# Designing an antibody Fv against ribosomal protein bS20

The target is small ribosomal subunit protein bS20 from Synechococcus.

Target sequence: MANIKSAQKRIAVAERNRLRNRMYNAGVRTLVKKCLGACTAHGAHPDEAGRELVTTSVRAAFSRIDKAVKRGVLHRNAAAHQKSRLSRVVKQALEPAPPAPSAHG

Starting heavy chain (HC) and light chain (LC), each numbered sequentially: VH: QVQLVQSGAEVKKPGASVKVSCKAFGYDFESHAIHWVRQAPGQGLEWVGWIIPLNGKTKYAQKFQGRVTMTRDTSISTAYMELSRLRSDDTAVYYCARLTWSVGGLPRGVWGQGTMVTVSS VL: DIQMTQSPSSVSASVGDRVTIACRASQDIDNYLNWYQQRPGKAPQLLIYAATNLDSGVPSRFSGSGSGTDFTLTINSLQPEDFATYYCQQSYSSPYTFGGGTKLEIK

Predicted starting complex, target first:
Amino acid sequence: MANIKSAQKRIAVAERNRLRNRMYNAGVRTLVKKCLGACTAHGAHPDEAGRELVTTSVRAAFSRIDKAVKRGVLHRNAAAHQKSRLSRVVKQALEPAPPAPSAHG
Amino acid sequence: QVQLVQSGAEVKKPGASVKVSCKAFGYDFESHAIHWVRQAPGQGLEWVGWIIPLNGKTKYAQKFQGRVTMTRDTSISTAYMELSRLRSDDTAVYYCARLTWSVGGLPRGVWGQGTMVTVSS
Amino acid sequence: DIQMTQSPSSVSASVGDRVTIACRASQDIDNYLNWYQQRPGKAPQLLIYAATNLDSGVPSRFSGSGSGTDFTLTINSLQPEDFATYYCQQSYSSPYTFGGGTKLEIK
């Protein structure tokens, strides 16, 4: 059986890791949400500032996802799926939409 | 409710600087660009620049390059515009605005109430 | 910089009239053209985005048309609250230039 000091050390390490994982996952969710919001706003009416916001937010989200993988908080398959989703949404938002027909014009 | 609330009116001497604040409420401050637009008395609208609150990146109209600095403090959802070496022709109402558009029920454009900056001897 | 030329600079009209305001860009801006209404002493408010789309809550008597370099704001059957100054603005590239404005006055 492991001694009491060894068991107490494992409990303390597990608590610290749980808090760190929670912090990283919350950070990923926050940056993904900001990126999706920027894509929605930009896709409605693209402009230079919106394009910059989309680009900045996807880079921030990817960076946080990569850090989460490096720290072992996020599995690389889950990270790849999140990045693929964001890339698809970003590409769609940055692609110019055709002009809509005037419904009342 | 989405709104932008600006700091109060200012009276300055030529050569001084002014810093106008713009506090955002009711939305994710880092998810939208903030634009600054000014209007001299009896005149039209003039775009000054934008800031991306997420990373602090800015872009300024050429006539303000070297005299304007836009910053933000994301911890208090506040954008700032500082204009230095003031001249009498900088007398204007300065607006901050969120000009991002979205489809559906989300708010579209939001403007602050404006800040009058008067530059006089 | 993209120059935005707006005409007329003022128009005098009566309630019920139809008014047309023109805006010309110095280069092709596709449909990246917004129209704002500014009432005296107030901040500007968005009326139309992407040249033709009414913002939420804007009355249907307002309409926008055009693309490329030539754009038009039309107000059908003017109401008392429509007497204001109107600005076009391009959002194609920085600087996001405005037209000189059109003051709509009651006759």

Every structure and binding outcome here comes from computation, and nothing has been measured.

## The loops around target His45 and Glu52

What does the replacement LC Tyr32→Lys do?

Predicted binding is improved, and this mutant becomes the template, the design on which further replacements are made. In CDR-L1, tyrosine lies against target His45 and Pro46, whereas lysine only grazes Pro46. Elsewhere, HC Val103 gains contact with target Thr40. The positive charge may suit the nearby acidic target residues Asp47 and Glu48, although no salt bridge appears.

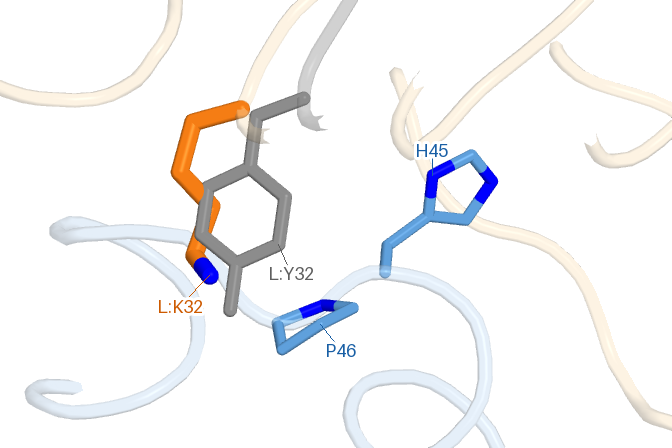
LC Tyr32→Lys beside target His45 and Pro46, with the old side chain in gray, the new one in orange and target residues in blue. These views use one predicted model apiece and draw its polar contacts as dashes; the text counts only contacts that most of the models share.

How does HC Trp101→Tyr fare?

Predicted binding is essentially unchanged, so the template keeps tryptophan. Either ring at this CDR-H3 position rests on target His45. Tyrosine adds a backbone hydrogen bond with target His42, and HC Ser102 forms another with target Ala41, while HC Val103 leaves target Thr40. Extra hydrogen bonds need not bring a net gain.

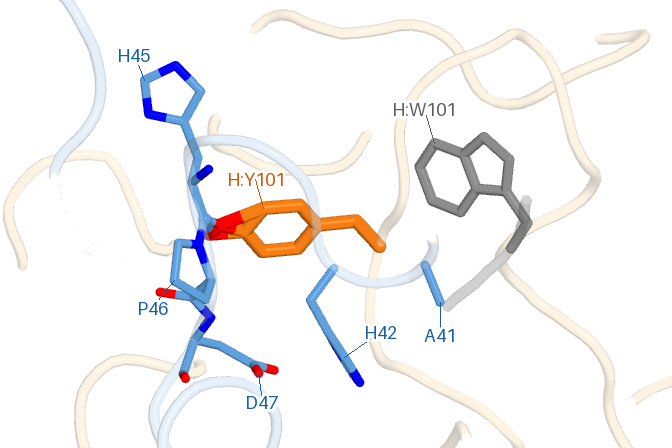
HC Trp101→Tyr near target Ala41, His42 and His45, with the old binder laid onto the new pose.

What follows from HC Trp50→Arg/HC Lys57→Gln/LC Ser91→Met/LC Ser93→Arg?

Computed binding goes down sharply, and the mutant is dropped. In CDR-H2, Trp50 covers target Ala49 and Glu52; arginine exchanges that packing for a salt bridge to Glu52. HC Gln57 loses the lysine's bridge to the same glutamate, though HC Lys59 gains one. Both CDR-L3 replacements stay marginal, but LC Tyr96 loses its packing on target Asp47 and Glu48. The new bridges may not repay the lost aromatic packing, though no single replacement can be blamed.

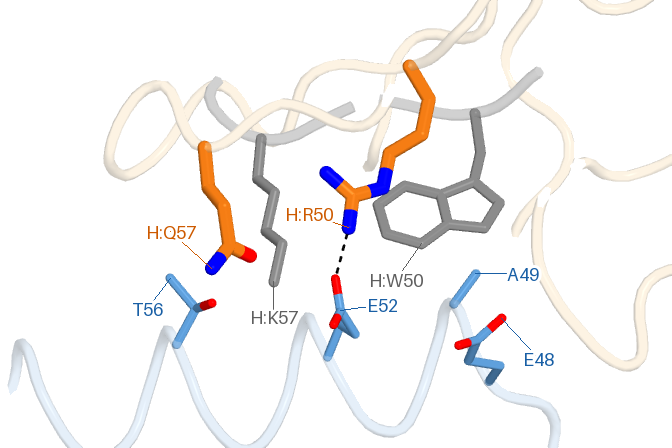
HC Trp50→Arg/HC Lys57→Gln with target Glu48, Ala49, Glu52 and Thr56.

Does HC His32→Tyr make a difference?

The calculation has no clear preference, and histidine stays. This CDR-H1 residue brushes target Ala41 and Leu53, and tyrosine brushes only Leu53. HC Ser102 gains contact with target Ala41 as HC Val103 loses target Thr40. Neither ring seems to contribute much directly.

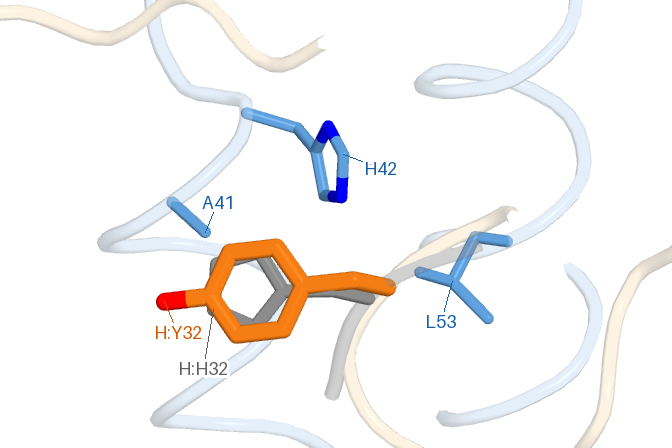
HC His32→Tyr near target Ala41, His42 and Leu53.

What happens with HC Trp50→Asp/HC Asn55→Tyr/LC Tyr49→Gly/LC Ser91→Asp?

This mutant is expected to be a far weaker binder and is set aside. In the template, HC Trp50 covers target Ala49 and Glu52, HC Asn55 hydrogen-bonds to target Thr56, the framework residue LC Tyr49 meets target His45, and LC Ser91 skims target Asp47 and Glu48. The mutant cannot be placed reliably on the target, so its contacts are unknown. Removing aromatic surfaces while adding acids near an acidic patch is a plausible cause.

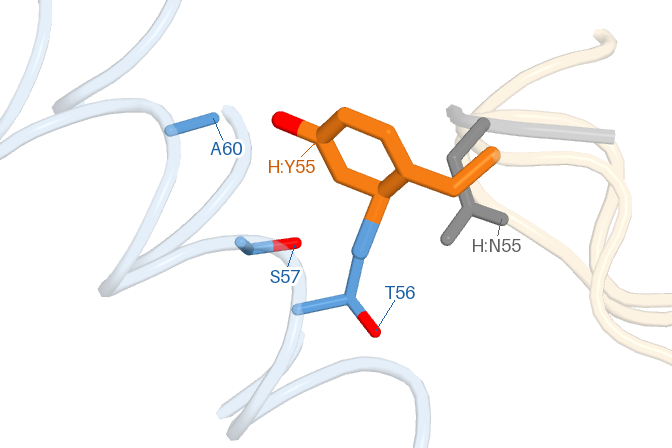
HC Asn55→Tyr with target Thr56, Ser57 and Ala60.

How does HC Lys57→His/HC Leu99→Thr/LC Lys32→Phe/LC Ser93→His compare with the template?

It is strongly disfavored by the calculation and is not kept. HC His57 offers target Glu52 a hydrogen bond in place of a salt bridge and packing. LC Phe32 adds packing on target Pro46 and Asp47, HC position 99 has no lasting contact either way, and LC position 93 remains at the fringe of target Glu48. Losing both lysines beside an acidic surface may matter, but the effects cannot be separated.

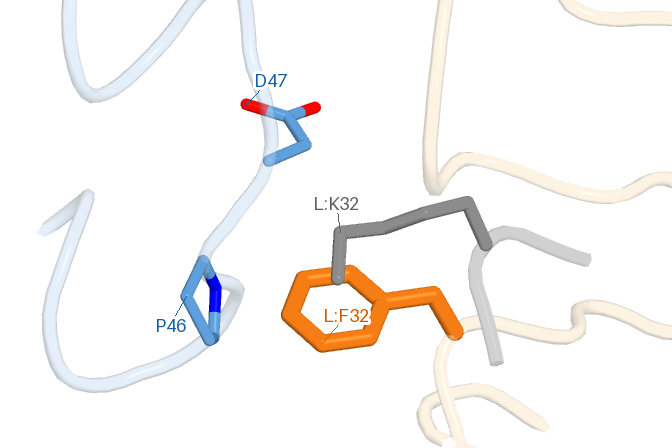
LC Lys32→Phe beside target Pro46 and Asp47.

## Contacts at target Thr56, Glu48 and His42

What is the effect of HC Leu54→Ile?

Computed binding holds about level, and leucine remains. Both isomers lie against target Thr56 and Ser57, so this CDR-H2 site appears to tolerate either branching pattern. HC Asn55 loses its hydrogen bond to target Thr56 without an evident net cost.

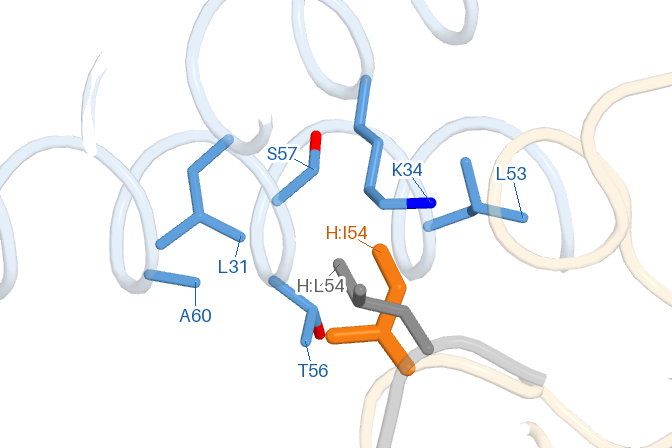
HC Leu54→Ile among target residues including Leu53, Thr56 and Ser57.

And LC Ser94→Val?

Predicted binding is greatly reduced, so serine stays. This CDR-L3 serine hydrogen-bonds to target Glu48 through both backbone and side chain. Valine keeps the backbone bond but presses a nonpolar group against the glutamate, and LC Tyr96 stops packing there. The likely lesson is that this carboxylate needs a polar partner such as the serine hydroxyl.

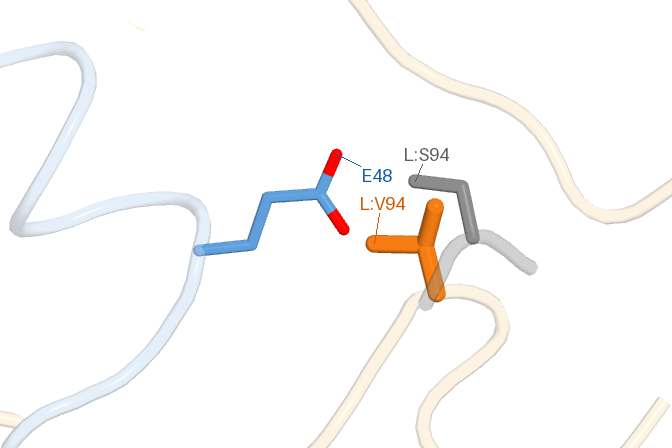
LC Ser94→Val next to target Glu48.

What does HC Thr100→Asn change?

Computed binding goes down, and the template keeps threonine. From CDR-H3, threonine sits against target His42, while asparagine finds no stable contact. HC Val103 also loses target Thr40. The compact, methyl-bearing side chain probably fits the histidine ring better than an amide does.

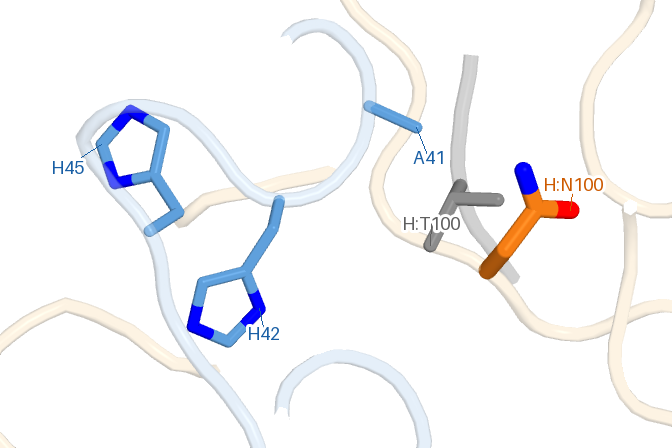
HC Thr100→Asn with target Ala41, His42 and His45.

Where does HC Ser31→Leu lead?

The mutant is favored by the calculation and becomes the template. Serine in CDR-H1 makes only glancing contact with target Lys34, Ala38, His42 and Leu53. Leucine settles onto the target helix at Lys34, Gly37 and Ala38, and its backbone hydrogen-bonds to His42. The small glycine and alanine plausibly leave room for a larger hydrophobic group, whose fit outweighs the packing that HC Trp50 loses at target Glu52.

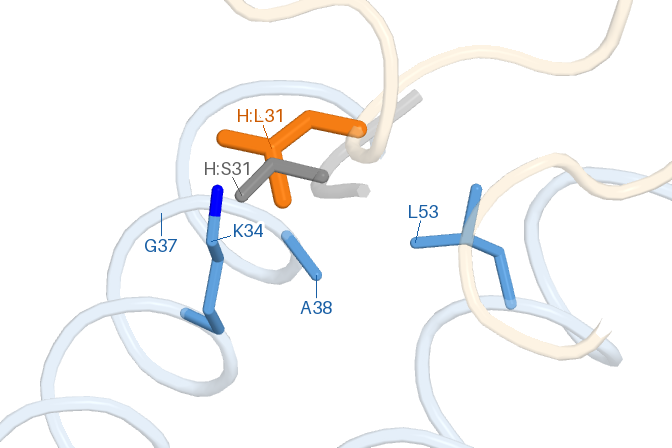
HC Ser31→Leu with target Lys34, Gly37, Ala38 and Leu53.

## The target loop and the Lys34 edge

Does HC Val103→Gln matter?

Predicted binding is about the same, and valine is retained. Valine touches target Thr40, whereas glutamine touches Ala44 in the target loop. This CDR-H3 position seems able to trade one peripheral contact for another.

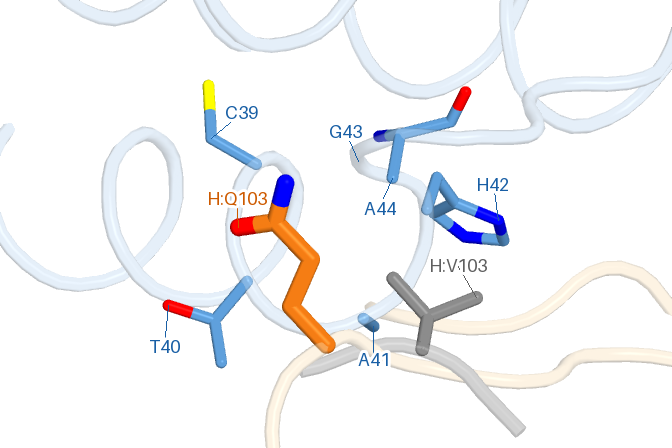
HC Val103→Gln along target residues Cys39 to Ala44.

What about LC Ser91→Asp by itself?

It is neither favored nor disfavored to any clear degree, so serine stays. In the current template, serine rests against target Asp47; aspartate scarcely reaches it, and HC Trp50 loses a hydrogen bond to target Glu48. This tolerance suggests that LC Asp91 alone does not explain the large drop in the earlier mutant containing it, although the template has since changed.

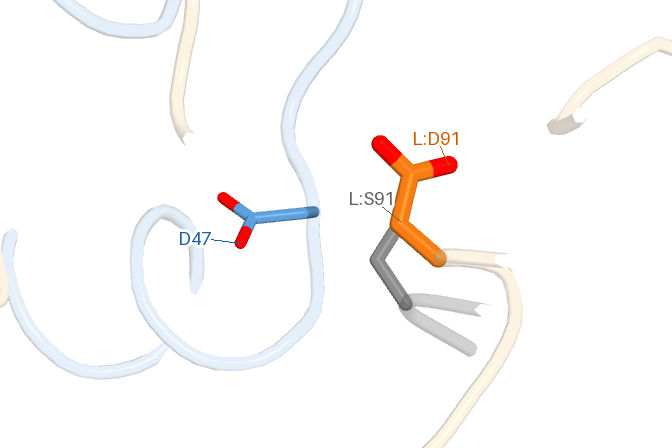
LC Ser91→Asp beside target Asp47.

How does HC Glu30→Arg/LC Ala50→Gly/LC Asn53→Ile/LC Ser93→Pro turn out?

Computed binding falls steeply, and the template stands. In CDR-H1, Glu30 forms a salt bridge with target Lys34, and arginine puts a like charge there instead. In CDR-L2, Gly50 gives up alanine's contact with target His45, which position 53 only skims before and after. LC Pro93 loses a faint contact with target Glu48. Target His42 also loses its hydrogen bond with HC Leu31 and its packing with HC Thr100, despite new contacts elsewhere. Charge repulsion is a reasonable suspect, but it is not tested alone.

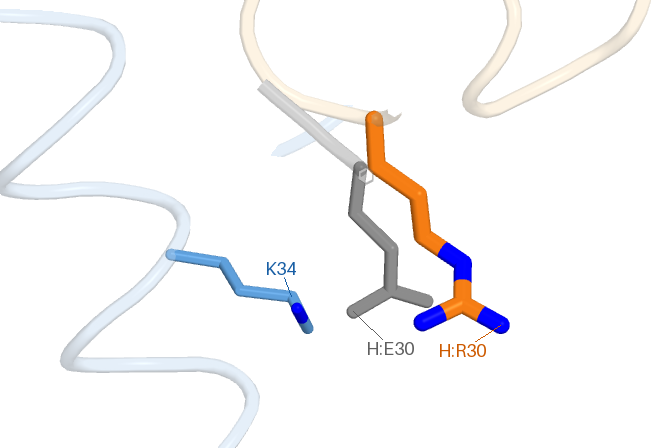
HC Glu30→Arg next to target Lys34.

## The heavy chain over target Ala41 to Leu53

What comes of HC Ala33→Pro/HC Ile52→Leu/HC Asn55→Asp/HC Trp101→Tyr?

This mutant is expected to be a stronger binder, and all four replacements enter the template. HC Ala33 hardly reaches target Ala49 and Leu53, but proline fits against both and against His42. HC Leu52 keeps isoleucine's contacts with target Ala49 and Leu53 and adds Glu52, where HC Trp50 regains packing and HC Lys57 loses it. HC Asp55 preserves the hydrogen bond and packing at target Thr56, while HC Tyr101 lacks tryptophan's contact with target His45. Fuller nonpolar coverage of the helix may explain the gain, but the credit belongs to the set.

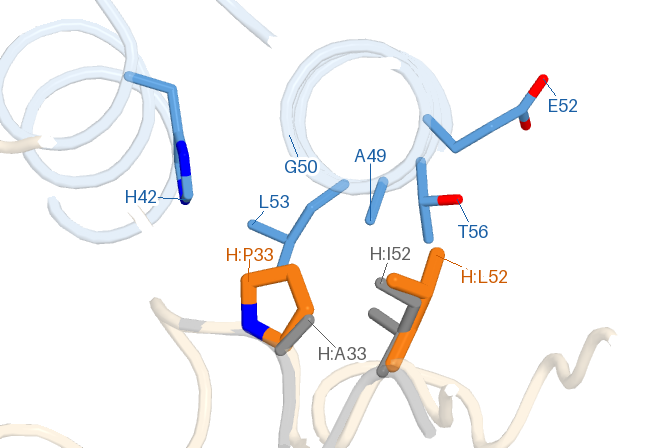
HC Ile52→Leu/HC Ala33→Pro with target residues including His42, Ala49, Glu52 and Leu53.

What does HC Ser102→Lys bring?

Predicted binding is effectively unchanged, and serine is kept. The longer lysine lies against target Ala41, which serine only grazes. It forms no salt bridge, so positive charge at this CDR-H3 site apparently has little to offer.

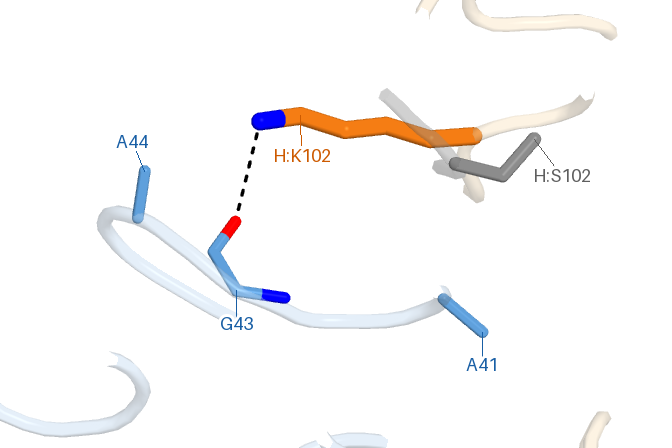
HC Ser102→Lys near target Ala41, Gly43 and Ala44.

How does the calculation treat HC Pro33→Asn/HC Pro53→Trp/HC Leu99→Tyr/LC Lys32→Asn?

The mutant is heavily disfavored and is discarded. HC Asn33 trades proline's close fit for slight contact with target Ala49 and Gly50. Neither HC Trp53 nor HC Tyr99 engages the target steadily, and LC Asn32 stays peripheral. The binder shifts, breaking the salt bridge from HC Asp28 to target Lys34 and the contacts of HC Leu31 with target Ala38 and His42. Removing the prolines may alter the loop shapes, though the cause is not isolated.

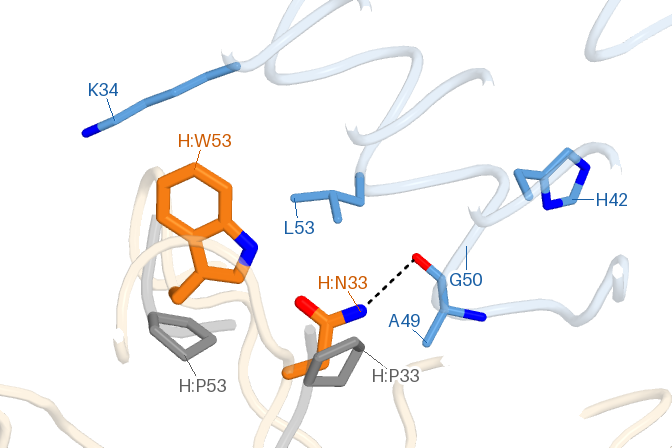
HC Pro33→Asn/HC Pro53→Trp with target Lys34, His42, Ala49, Gly50 and Leu53.

What results from HC Asp28→Tyr/HC Leu52→Tyr/HC Pro53→Tyr/HC Val103→Leu?

Predicted binding is much reduced, and the template is retained. Before replacement, HC Asp28 pairs with target Lys34, and HC Leu52 covers target Ala49, Glu52 and Leu53. HC Pro53 has no lasting contact, and HC Val103 merely brushes the target loop. No dependable bound arrangement emerges for the mutant, so a lost salt bridge and crowding in CDR-H2 are only possible explanations.

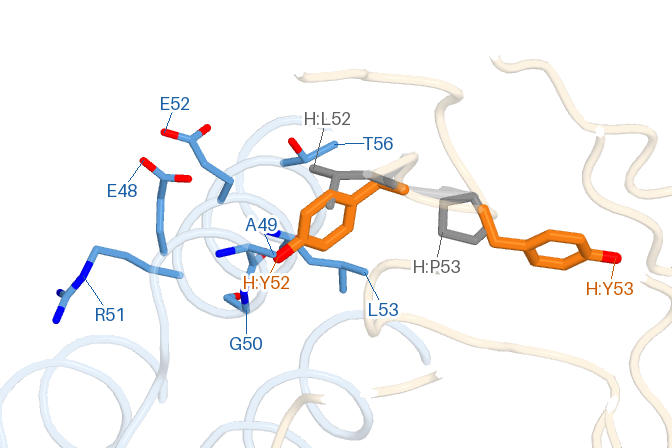
HC Leu52→Tyr/HC Pro53→Tyr near target Ala49, Glu52, Leu53 and Thr56, with the mutant laid onto the template's pose.

## The whole interface

The best design carries LC Tyr32→Lys, HC Ser31→Leu and HC Ala33→Pro/HC Ile52→Leu/HC Asn55→Asp/HC Trp101→Tyr. It is expected to be a much stronger binder than the starting design, and its interface is predicted with moderate confidence.

Final sequence: VH: QVQLVQSGAEVKKPGASVKVSCKAFGYDFELHPIHWVRQAPGQGLEWVGWILPLDGKTKYAQKFQGRVTMTRDTSISTAYMELSRLRSDDTAVYYCARLTYSVGGLPRGVWGQGTMVTVSS VL: DIQMTQSPSSVSASVGDRVTIACRASQDIDNKLNWYQQRPGKAPQLLIYAATNLDSGVPSRFSGSGSGTDFTLTINSLQPEDFATYYCQQSYSSPYTFGGGTKLEIK

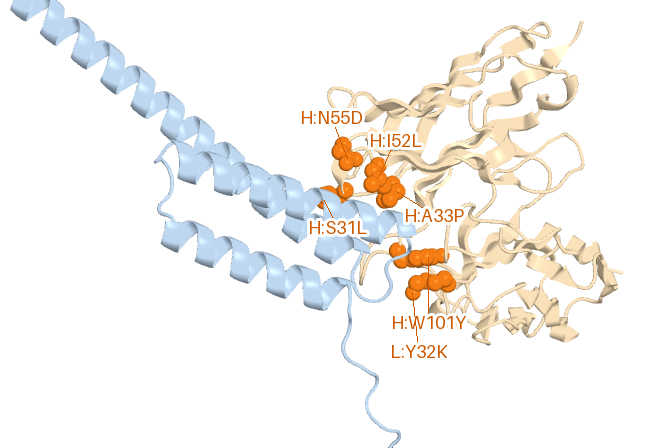
The final complex, with the target in pale blue, the binder in pale orange and side chains that differ from the start as orange spheres.

The predictions favor a nonpolar center laid over the target's helices: HC Leu31 on target Gly37 and Ala38, HC Pro33, Trp50 and Leu52 around target Ala49 to Leu53, and HC Thr100 against target His42. Leucine or isoleucine serves at HC position 54, beside a hydrogen-bonding aspartate or asparagine at position 55.

Around that center, they favor complementary charges and hydroxyl groups. Acidic HC Asp28 and Glu30 meet target Lys34, and basic HC Lys57 and Lys59 meet target Glu52 and Glu48. LC Ser94 and Tyr96 hydrogen-bond to the target's Asp47 to Ala49 stretch, and lysine is preferred to tyrosine at LC position 32. HC positions 32 and 101 to 103 and LC position 91 tolerate the single replacements tried.

The clearest changes to avoid for predicted binding are valine in place of LC Ser94 and asparagine in place of HC Thr100. Combined mutants also argue, less directly, against positive charge facing target Lys34, giving up HC Trp50 or Lys57, and bulky rings at HC positions 52 and 53.